The target is the C-terminal region of a Flavobacterium TonB protein: MKKIALLLLVLTATFATAQTGADNRIFSNKEIDVLPVPENGVTLADHFKKNFKPKEKPAEPIKVSFVIEKGGVLRDIKVFGELPDATKKEAVRVIKLLPKWKPGSKGGKTVRVLYTATLNP

The starting binder is a 91-residue helical miniprotein: GLSLREFFEIAEKYHPFFRRKGLYPELEEFFRIVERYKRNGGEFSSEDIEQILEAFERFEKNKPELKRYLNREDYERLWEFLEFILEEVFQ

Structure prediction before any mutation:
Amino acid sequence: MKKIALLLLVLTATFATAQTGADNRIFSNKEIDVLPVPENGVTLADHFKKNFKPKEKPAEPIKVSFVIEKGGVLRDIKVFGELPDATKKEAVRVIKLLPKWKPGSKGGKTVRVLYTATLNP
Amino acid sequence: GLSLREFFEIAEKYHPFFRRKGLYPELEEFFRIVERYKRNGGEFSSEDIEQILEAFERFEKNKPELKRYLNREDYERLWEFLEFILEEVFQ
Repeated sequence: MKKIALLLLVLTATFATAQTGADNRIFSNKEIDVLPVPENGVTLADHFKKNFKPKEKPAEPIKVSFVIEKGGVLRDIKVFGELPDATKKEAVRVIKLLPKWKPGSKGGKTVRVLYTATLNP
Repeated sequence: GLSLREFFEIAEKYHPFFRRKGLYPELEEFFRIVERYKRNGGEFSSEDIEQILEAFERFEKNKPELKRYLNREDYERLWEFLEFILEEVFQ
């Protein structure tokens, strides 16, 4: 019990600085009014169905995340799940084929979005 | 249902391993995040989601050695806990 309480105390201050205002904040998909979408008008799901060519078909849905900046540029692409490394690399390649997105918005303001999606290619 | 006590017990039982692998900060962060999740009625903030995803990536990187070093039951419980957290992020 004492060790857990000590750990909790140490970590609380580090992330408060990330909330200095709406301009710096990253929002989740669920928190925003207008979702980010690829500029070319395709959905991420349809894009994956067309372009994702793994050597072995995934047994489970693929979880992906990335940050869409206010300028529509993607950062920090991650792929999760019980997948071969080559399949994860192929997923990253496919996401990078959509280099520019229309950014998300909240309250009429463009915001940074942590985009999360589960894909069934 | 997650048992934070069970997660903590595994972290302490295998403390030398987690410290050697540089995974101990991720464990500490998970404790804080789960406590916030409970207090927020079962929801993660976007900041906590970002940290969960970074940590999960590091745990995935170490998965083969985790599987070898932890006994089977502890490994399965640890990974079940981590996957529950990840599923909550993606639901």

The site spans strands bearing the target's K63, K78, F80 and L114, a loop from I26 to S28, and nearby residues including E31, E82 and K88. The binder meets it mainly through helices 3 and 4. Nothing here is measured in a laboratory: all structures and outcomes are computed. Each candidate is made from, and compared with, the best design so far, called the parent. Mutations always refer to the binder.

## Candidate 1: E35Y/S46N/E57D

With E35Y/S46N/E57D, predicted affinity worsens. On binder helix 3, S46 hydrogen-bonds to the backbone of target I26 and rests against F27 and S28; asparagine instead touches and hydrogen-bonds to S28 and E31. The shorter D57 still touches target K78 but loses its salt bridge and the contact with F80. Position 35, on helix 2, makes no stable contact either way. The pose shifts, bringing binder E83 near the like-charged target E82. No single mutation can be blamed, and none is kept.

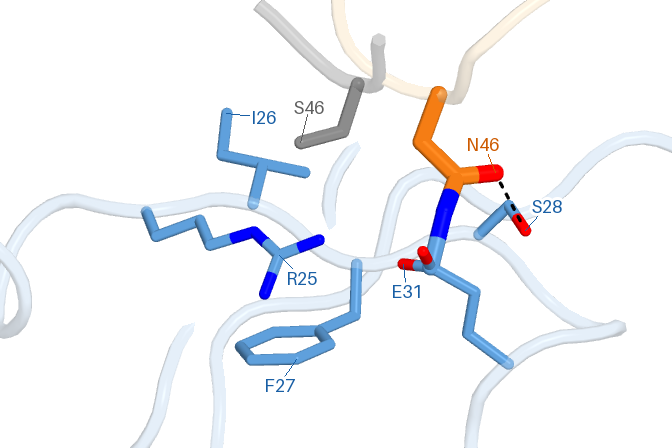
S46N beside target R25, I26, F27, S28 and E31, with the old side chain gray, the new one orange and target residues blue. Each close-up shows one of several predicted models, with close polar atoms joined by dashes; the text follows the consensus of the predictions, so the two can differ.

## Candidate 2: S46L

Once S46L is in the sequence, affinity is expected to be far lower. The complex can no longer be modelled reliably, so the leucine's contacts are unknown. It is bulkier than serine and has no hydroxyl, which suggests that this spot beside the target loop needs a small hydrogen-bonding side chain. The parent stands.

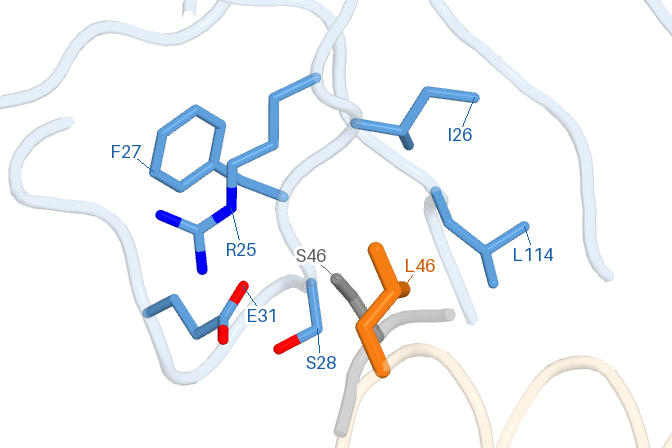
S46L with target R25 to S28, E31 and L114.

## Candidate 3: E60Y

Under E60Y, predicted binding is worse. The helix 3 glutamate lies against target F80, hydrogen-bonds to the G81 backbone and forms a salt bridge with K88. Tyrosine only leans on G81. A neutral ring seems a poor substitute for a carboxylate facing a lysine, and the mutation is dropped.

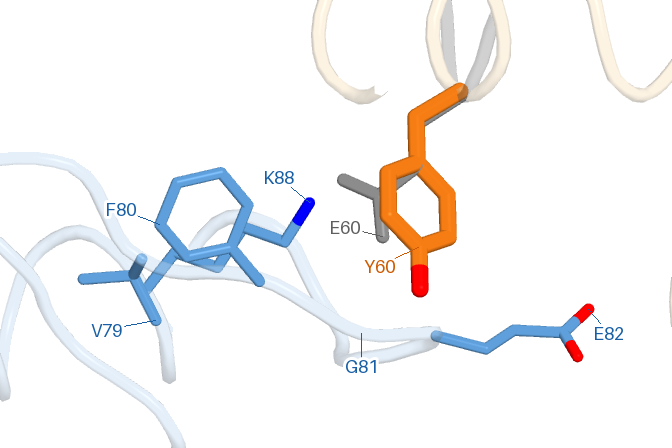
E60Y with target V79 to E82 and K88.

## Candidate 4: E28M/Q51I/V89H

For E28M/Q51I/V89H, the computed verdict is a severely impaired binder, with no dependable placement on the target. In the parent, binder E28 (helix 2) and Q51 (helix 3) make no lasting contact, and V89 (helix 4) only grazes target T116. These contacts do not explain so large a loss. All three mutations are discarded.

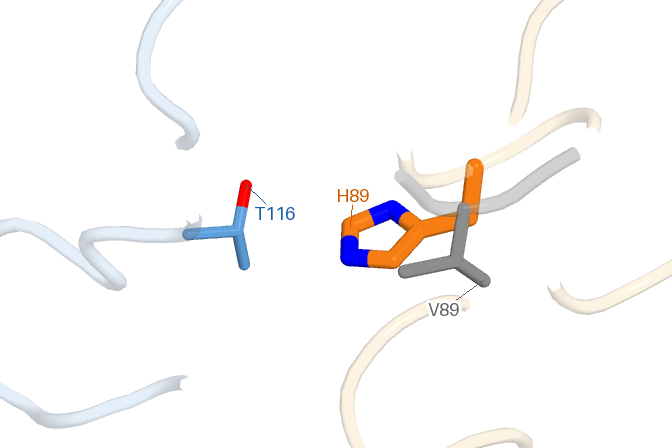
V89H beside target T116.

## Candidate 5: S46T

The S46T variant is predicted to bind better. The pose adjusts, and where serine bonded to the backbone of target I26, threonine hydrogen-bonds to the S28 backbone and to E31 while nestling against I26, F27 and L114. Threonine keeps the hydroxyl and adds one methyl group, plausibly enough to gain nonpolar contact without leucine's bulk. This candidate becomes the parent.

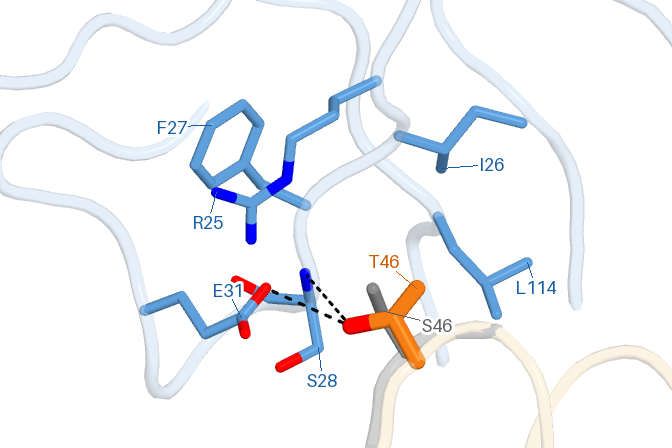
S46T with target R25 to S28, E31 and L114.

## Candidate 6: E50L

With E50L, predicted affinity improves. One turn along helix 3 from T46, the glutamate only brushes target I26 and L114, whereas leucine packs against both. A hydrophobic side chain presumably suits this nonpolar pair better than a charge that prefers to stay in water. E50L is carried forward.

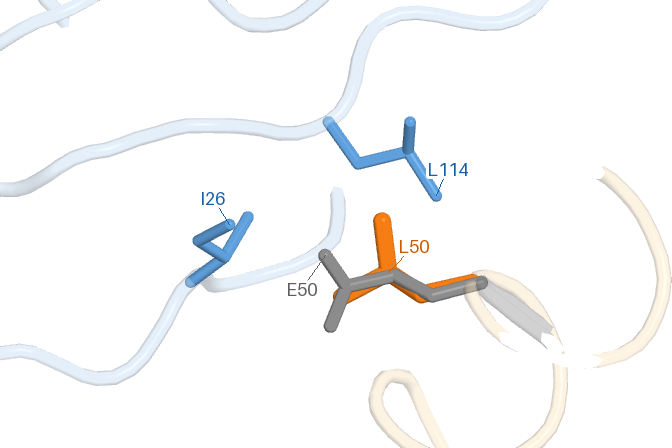
E50L with target I26 and L114.

## Candidate 7: L50N/L53G/E87R

Once L50N/L53G/E87R is introduced, expected affinity is far lower, and no reliable bound arrangement emerges. In the parent, binder L50 covers target I26 and L114, L53 lies against K78, F80 and L114, and E87 on helix 4 pairs with target K63. The mutations make one leucine polar, remove the other's side chain and reverse a favorable charge. Each could be harmful, but their shares cannot be separated. The parent is unchanged.

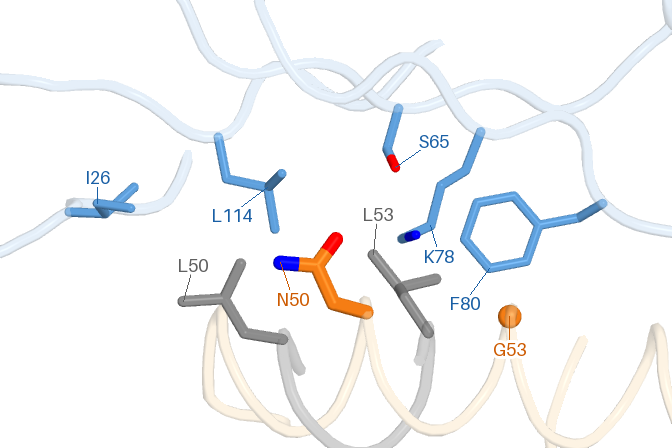
L50N and L53G with target I26, S65, K78, F80 and L114.

## Candidate 8: E60D

Under E60D, modelled binding is essentially unaffected. In a shifted pose, aspartate gives up the contact with target F80 and the hydrogen bond to G81 but retains the K88 salt bridge. Since tyrosine lost that bridge and fared worse, the charge appears to matter more than side-chain length. The parent keeps E60.

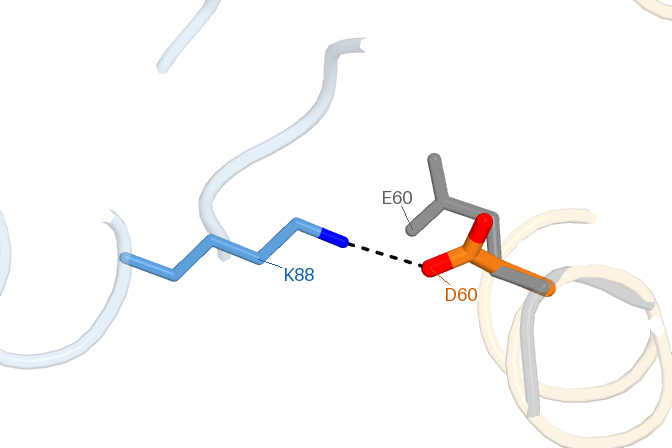
E60D with target K88, the old binder laid onto the new pose.

## Candidate 9: P16D/E60D/K63R

For P16D/E60D/K63R, the computed verdict is an improved binder. On helix 3, R63 preserves the lysine's salt bridge to target E82 and also packs against that residue. D60 holds both the K88 bridge and the G81 backbone bond, though not the F80 contact. Position 16, on helix 1, stays out of the interface. As the pose moves, binder E83 loses its unfavorable closeness to target E82, while T46 loses its I26 contact and its bond to the S28 backbone.

E60D alone was neutral, so the gain probably involves the other mutations or the combination. Arginine's broad charged group is a plausible contributor, but it is not isolated. All three pass into the parent.

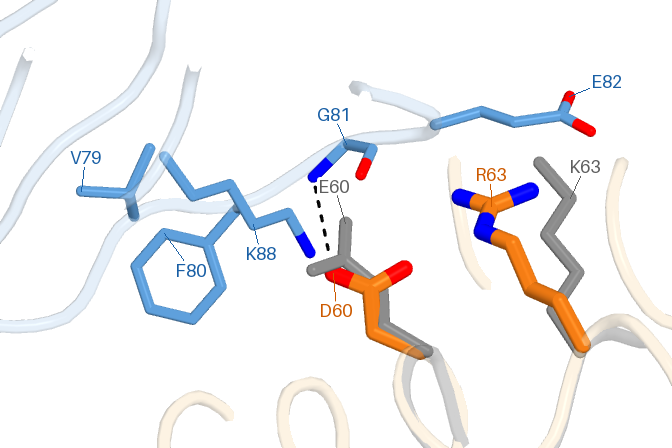
E60D and K63R with target V79 to E82 and K88, the old binder laid onto the new pose.

## Candidate 10: E87D

The E87D variant is predicted to bind about equally well. Aspartate forms the same salt bridge with target K63 as glutamate, perhaps because the flexible lysine can reach an acid of either length. E87 stays.

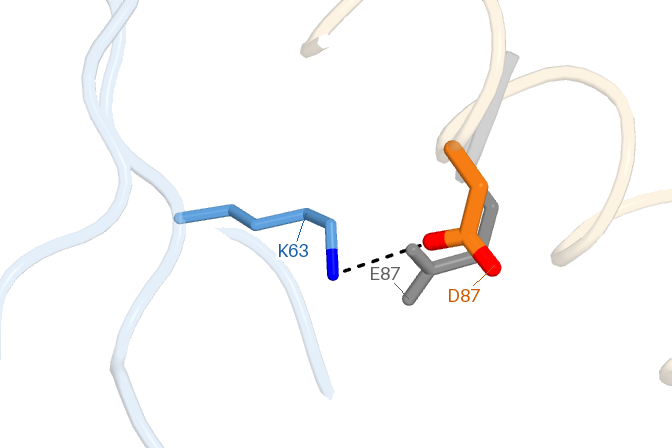
E87D with target K63.

## Candidate 11: F8V/P25G/E57D

With F8V/P25G/E57D, predicted affinity improves. Binder positions 8 (helix 1) and 25 (helix 2) have no persistent target contact before or after. The pose shifts, and D57 remains against target K78 without the glutamate's salt bridge. The contacts offer no explanation for the gain, and E57D also appeared in the poorer candidate 1, so it cannot be credited alone. The three mutations are kept together.

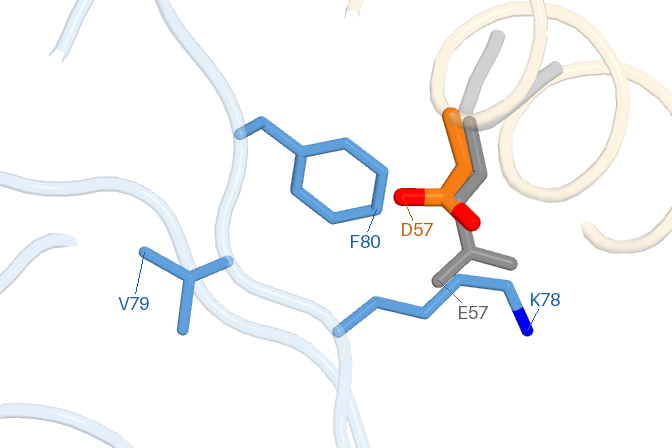
E57D with target K78, V79 and F80.

## Candidate 12: T46K

Once T46K is present, affinity is expected to be far lower. Threonine sits against target F27 and S28 and hydrogen-bonds to S28 and E31. Lysine touches R25 and E31 without those bonds, placing its positive charge near the arginine's. Binder I49 also loses target L114, L50 loses I26, and E54 loses its salt bridge to K78; a backbone hydrogen bond gained between binder Q91 and target K30 does not compensate. Length and charge repulsion likely both unsettle helix 3. T46 is retained.

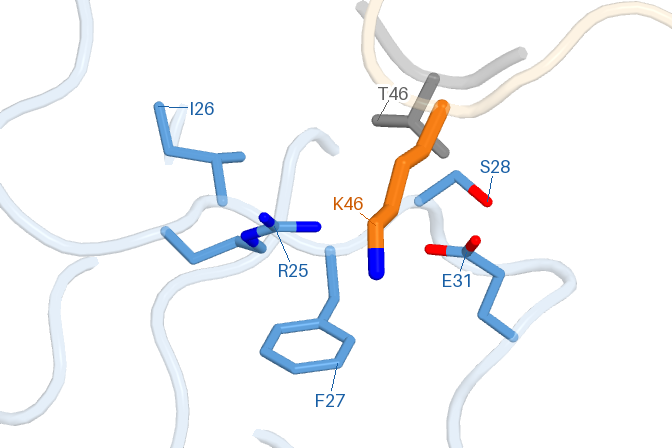
T46K with target R25 to S28 and E31.

## Candidate 13: H15E/F30L/E35Q

Under H15E/F30L/E35Q, modelled binding is about the same. These positions lie on binder helices 1 and 2, and neither the old nor the new residues engage the target consistently, which fits the neutral result. None is adopted.

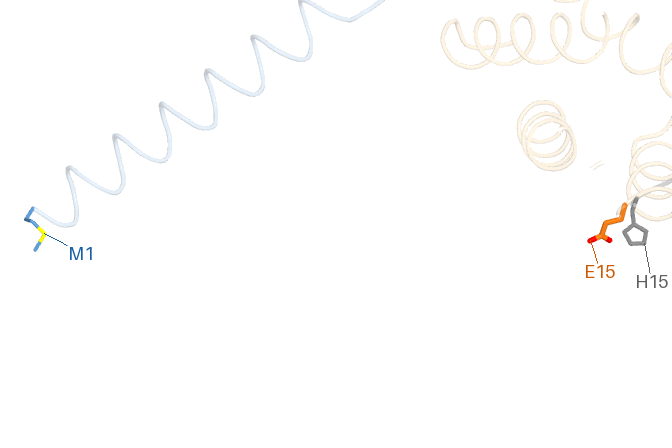
H15E, with target M1 drawn.

## Candidate 14: R5F/R19E/F90M

For R5F/R19E/F90M, the computed verdict is an impaired binder. Positions 5 and 19, on helix 1, make no regular contact in either form. On helix 4, F90 packs against target K63, V64, F80, T116 and A117; methionine loses V64 and F80. The pose shifts, and binder T46 loses its hydrogen bond to target S28. A flexible chain may fill this surface less well than a flat ring, although the helix 1 mutations could contribute. The parent stands.

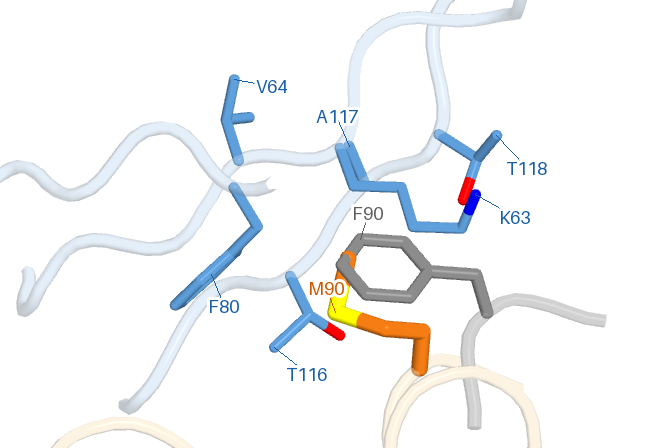
F90M with target K63, V64, F80 and T116 to T118.

## Candidate 15: H15E

The H15E variant is predicted to bind about as well as the parent. As in candidate 13, neither histidine nor glutamate holds a contact with the target, so the added charge seems to matter little. H15 remains.

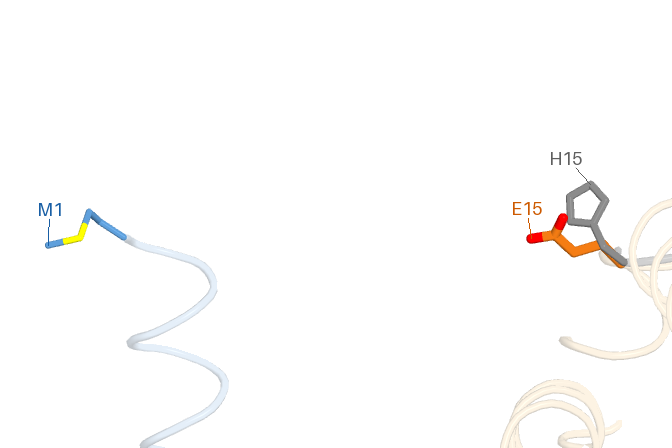
H15E, shown with target M1.

## Candidate 16: E47D/E87V/F90P

With E47D/E87V/F90P, predicted affinity worsens sharply, and the pose shifts. Position 47, on helix 3, stays clear of the target. V87 only skims target K63, where glutamate made a salt bridge. P90 makes a backbone hydrogen bond to target T116 but none of the ring's packing, and proline may also distort the end of helix 4. Losing both helix 4 interactions is the likely cause, in unknown proportions. The candidate is set aside.

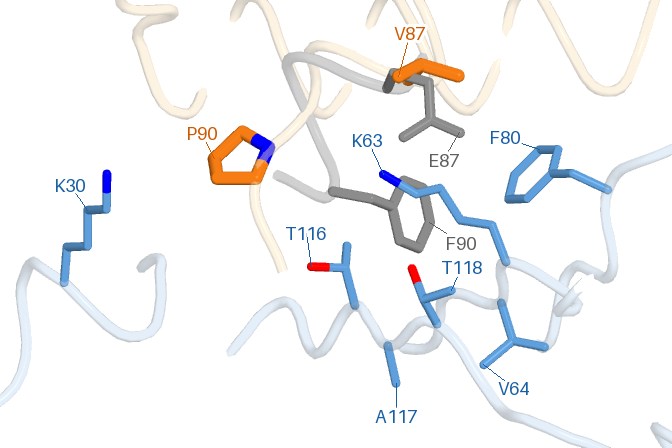
F90P and E87V with target K30, K63, V64, F80 and T116 to T118.

## Candidate 17: E54D

Once E54D is in place, expected affinity is essentially unchanged. Either acid at this helix 3 position forms a salt bridge with target K78 while lying near the like-charged D76, so shortening it apparently leaves the balance intact. E54 is kept.

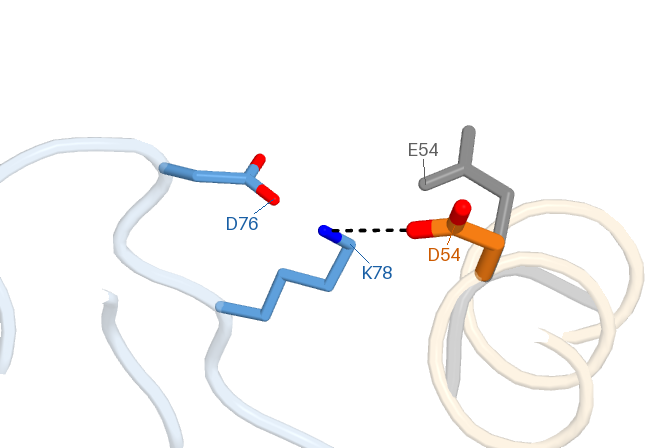
E54D with target D76 and K78.

## The resulting design

The best design overall is candidate 11, which carries F8V/P16D/P25G/S46T/E50L/E57D/E60D/K63R. Its interface is modelled with confidence, and it is predicted to bind far better than the starting binder.

Its sequence is: GLSLREFVEIAEKYHDFFRRKGLYGELEEFFRIVERYKRNGGEFSTEDILQILEAFDRFDKNRPELKRYLNREDYERLWEFLEFILEEVFQ

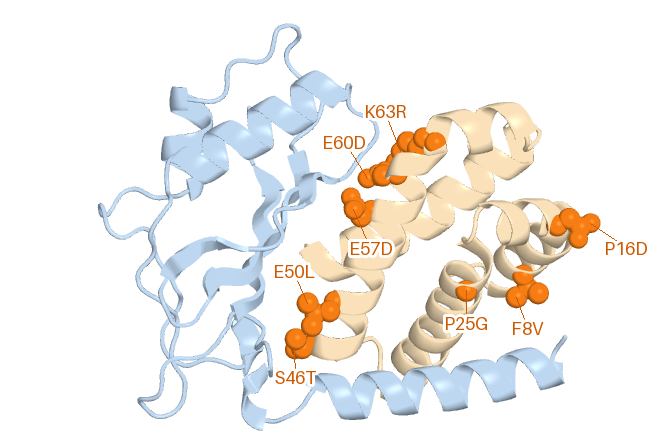
The whole final complex, with the target pale blue, the binder pale orange and side chains that differ from the start as orange spheres.

The predictions favor a hydrophobic face on helices 3 and 4. Binder I49, L50, L53 and F56 cover target I26, L114 and F80, and F90 lies against target V64, F80 and their neighbors. Leucine at 50 is supported by a single mutation; the case for L53 and an aromatic residue at 90 rests on contacts and combined mutations. Position 46, beside target S28 and E31, favors a small hydroxyl-bearing side chain, with threonine ahead of serine.

Around this face, the predictions favor complementary charges: acids at binder 54, 60 and 87 for target K78, K88 and K63, and basic residues at binder 63 and 67 for target E82. Glutamate and aspartate serve about equally at those three acidic positions. The changes to avoid are leucine or lysine at 46, tyrosine at 60 and, less certainly, any that remove the packing at 50, 53 or 90 or the negative charge at 87.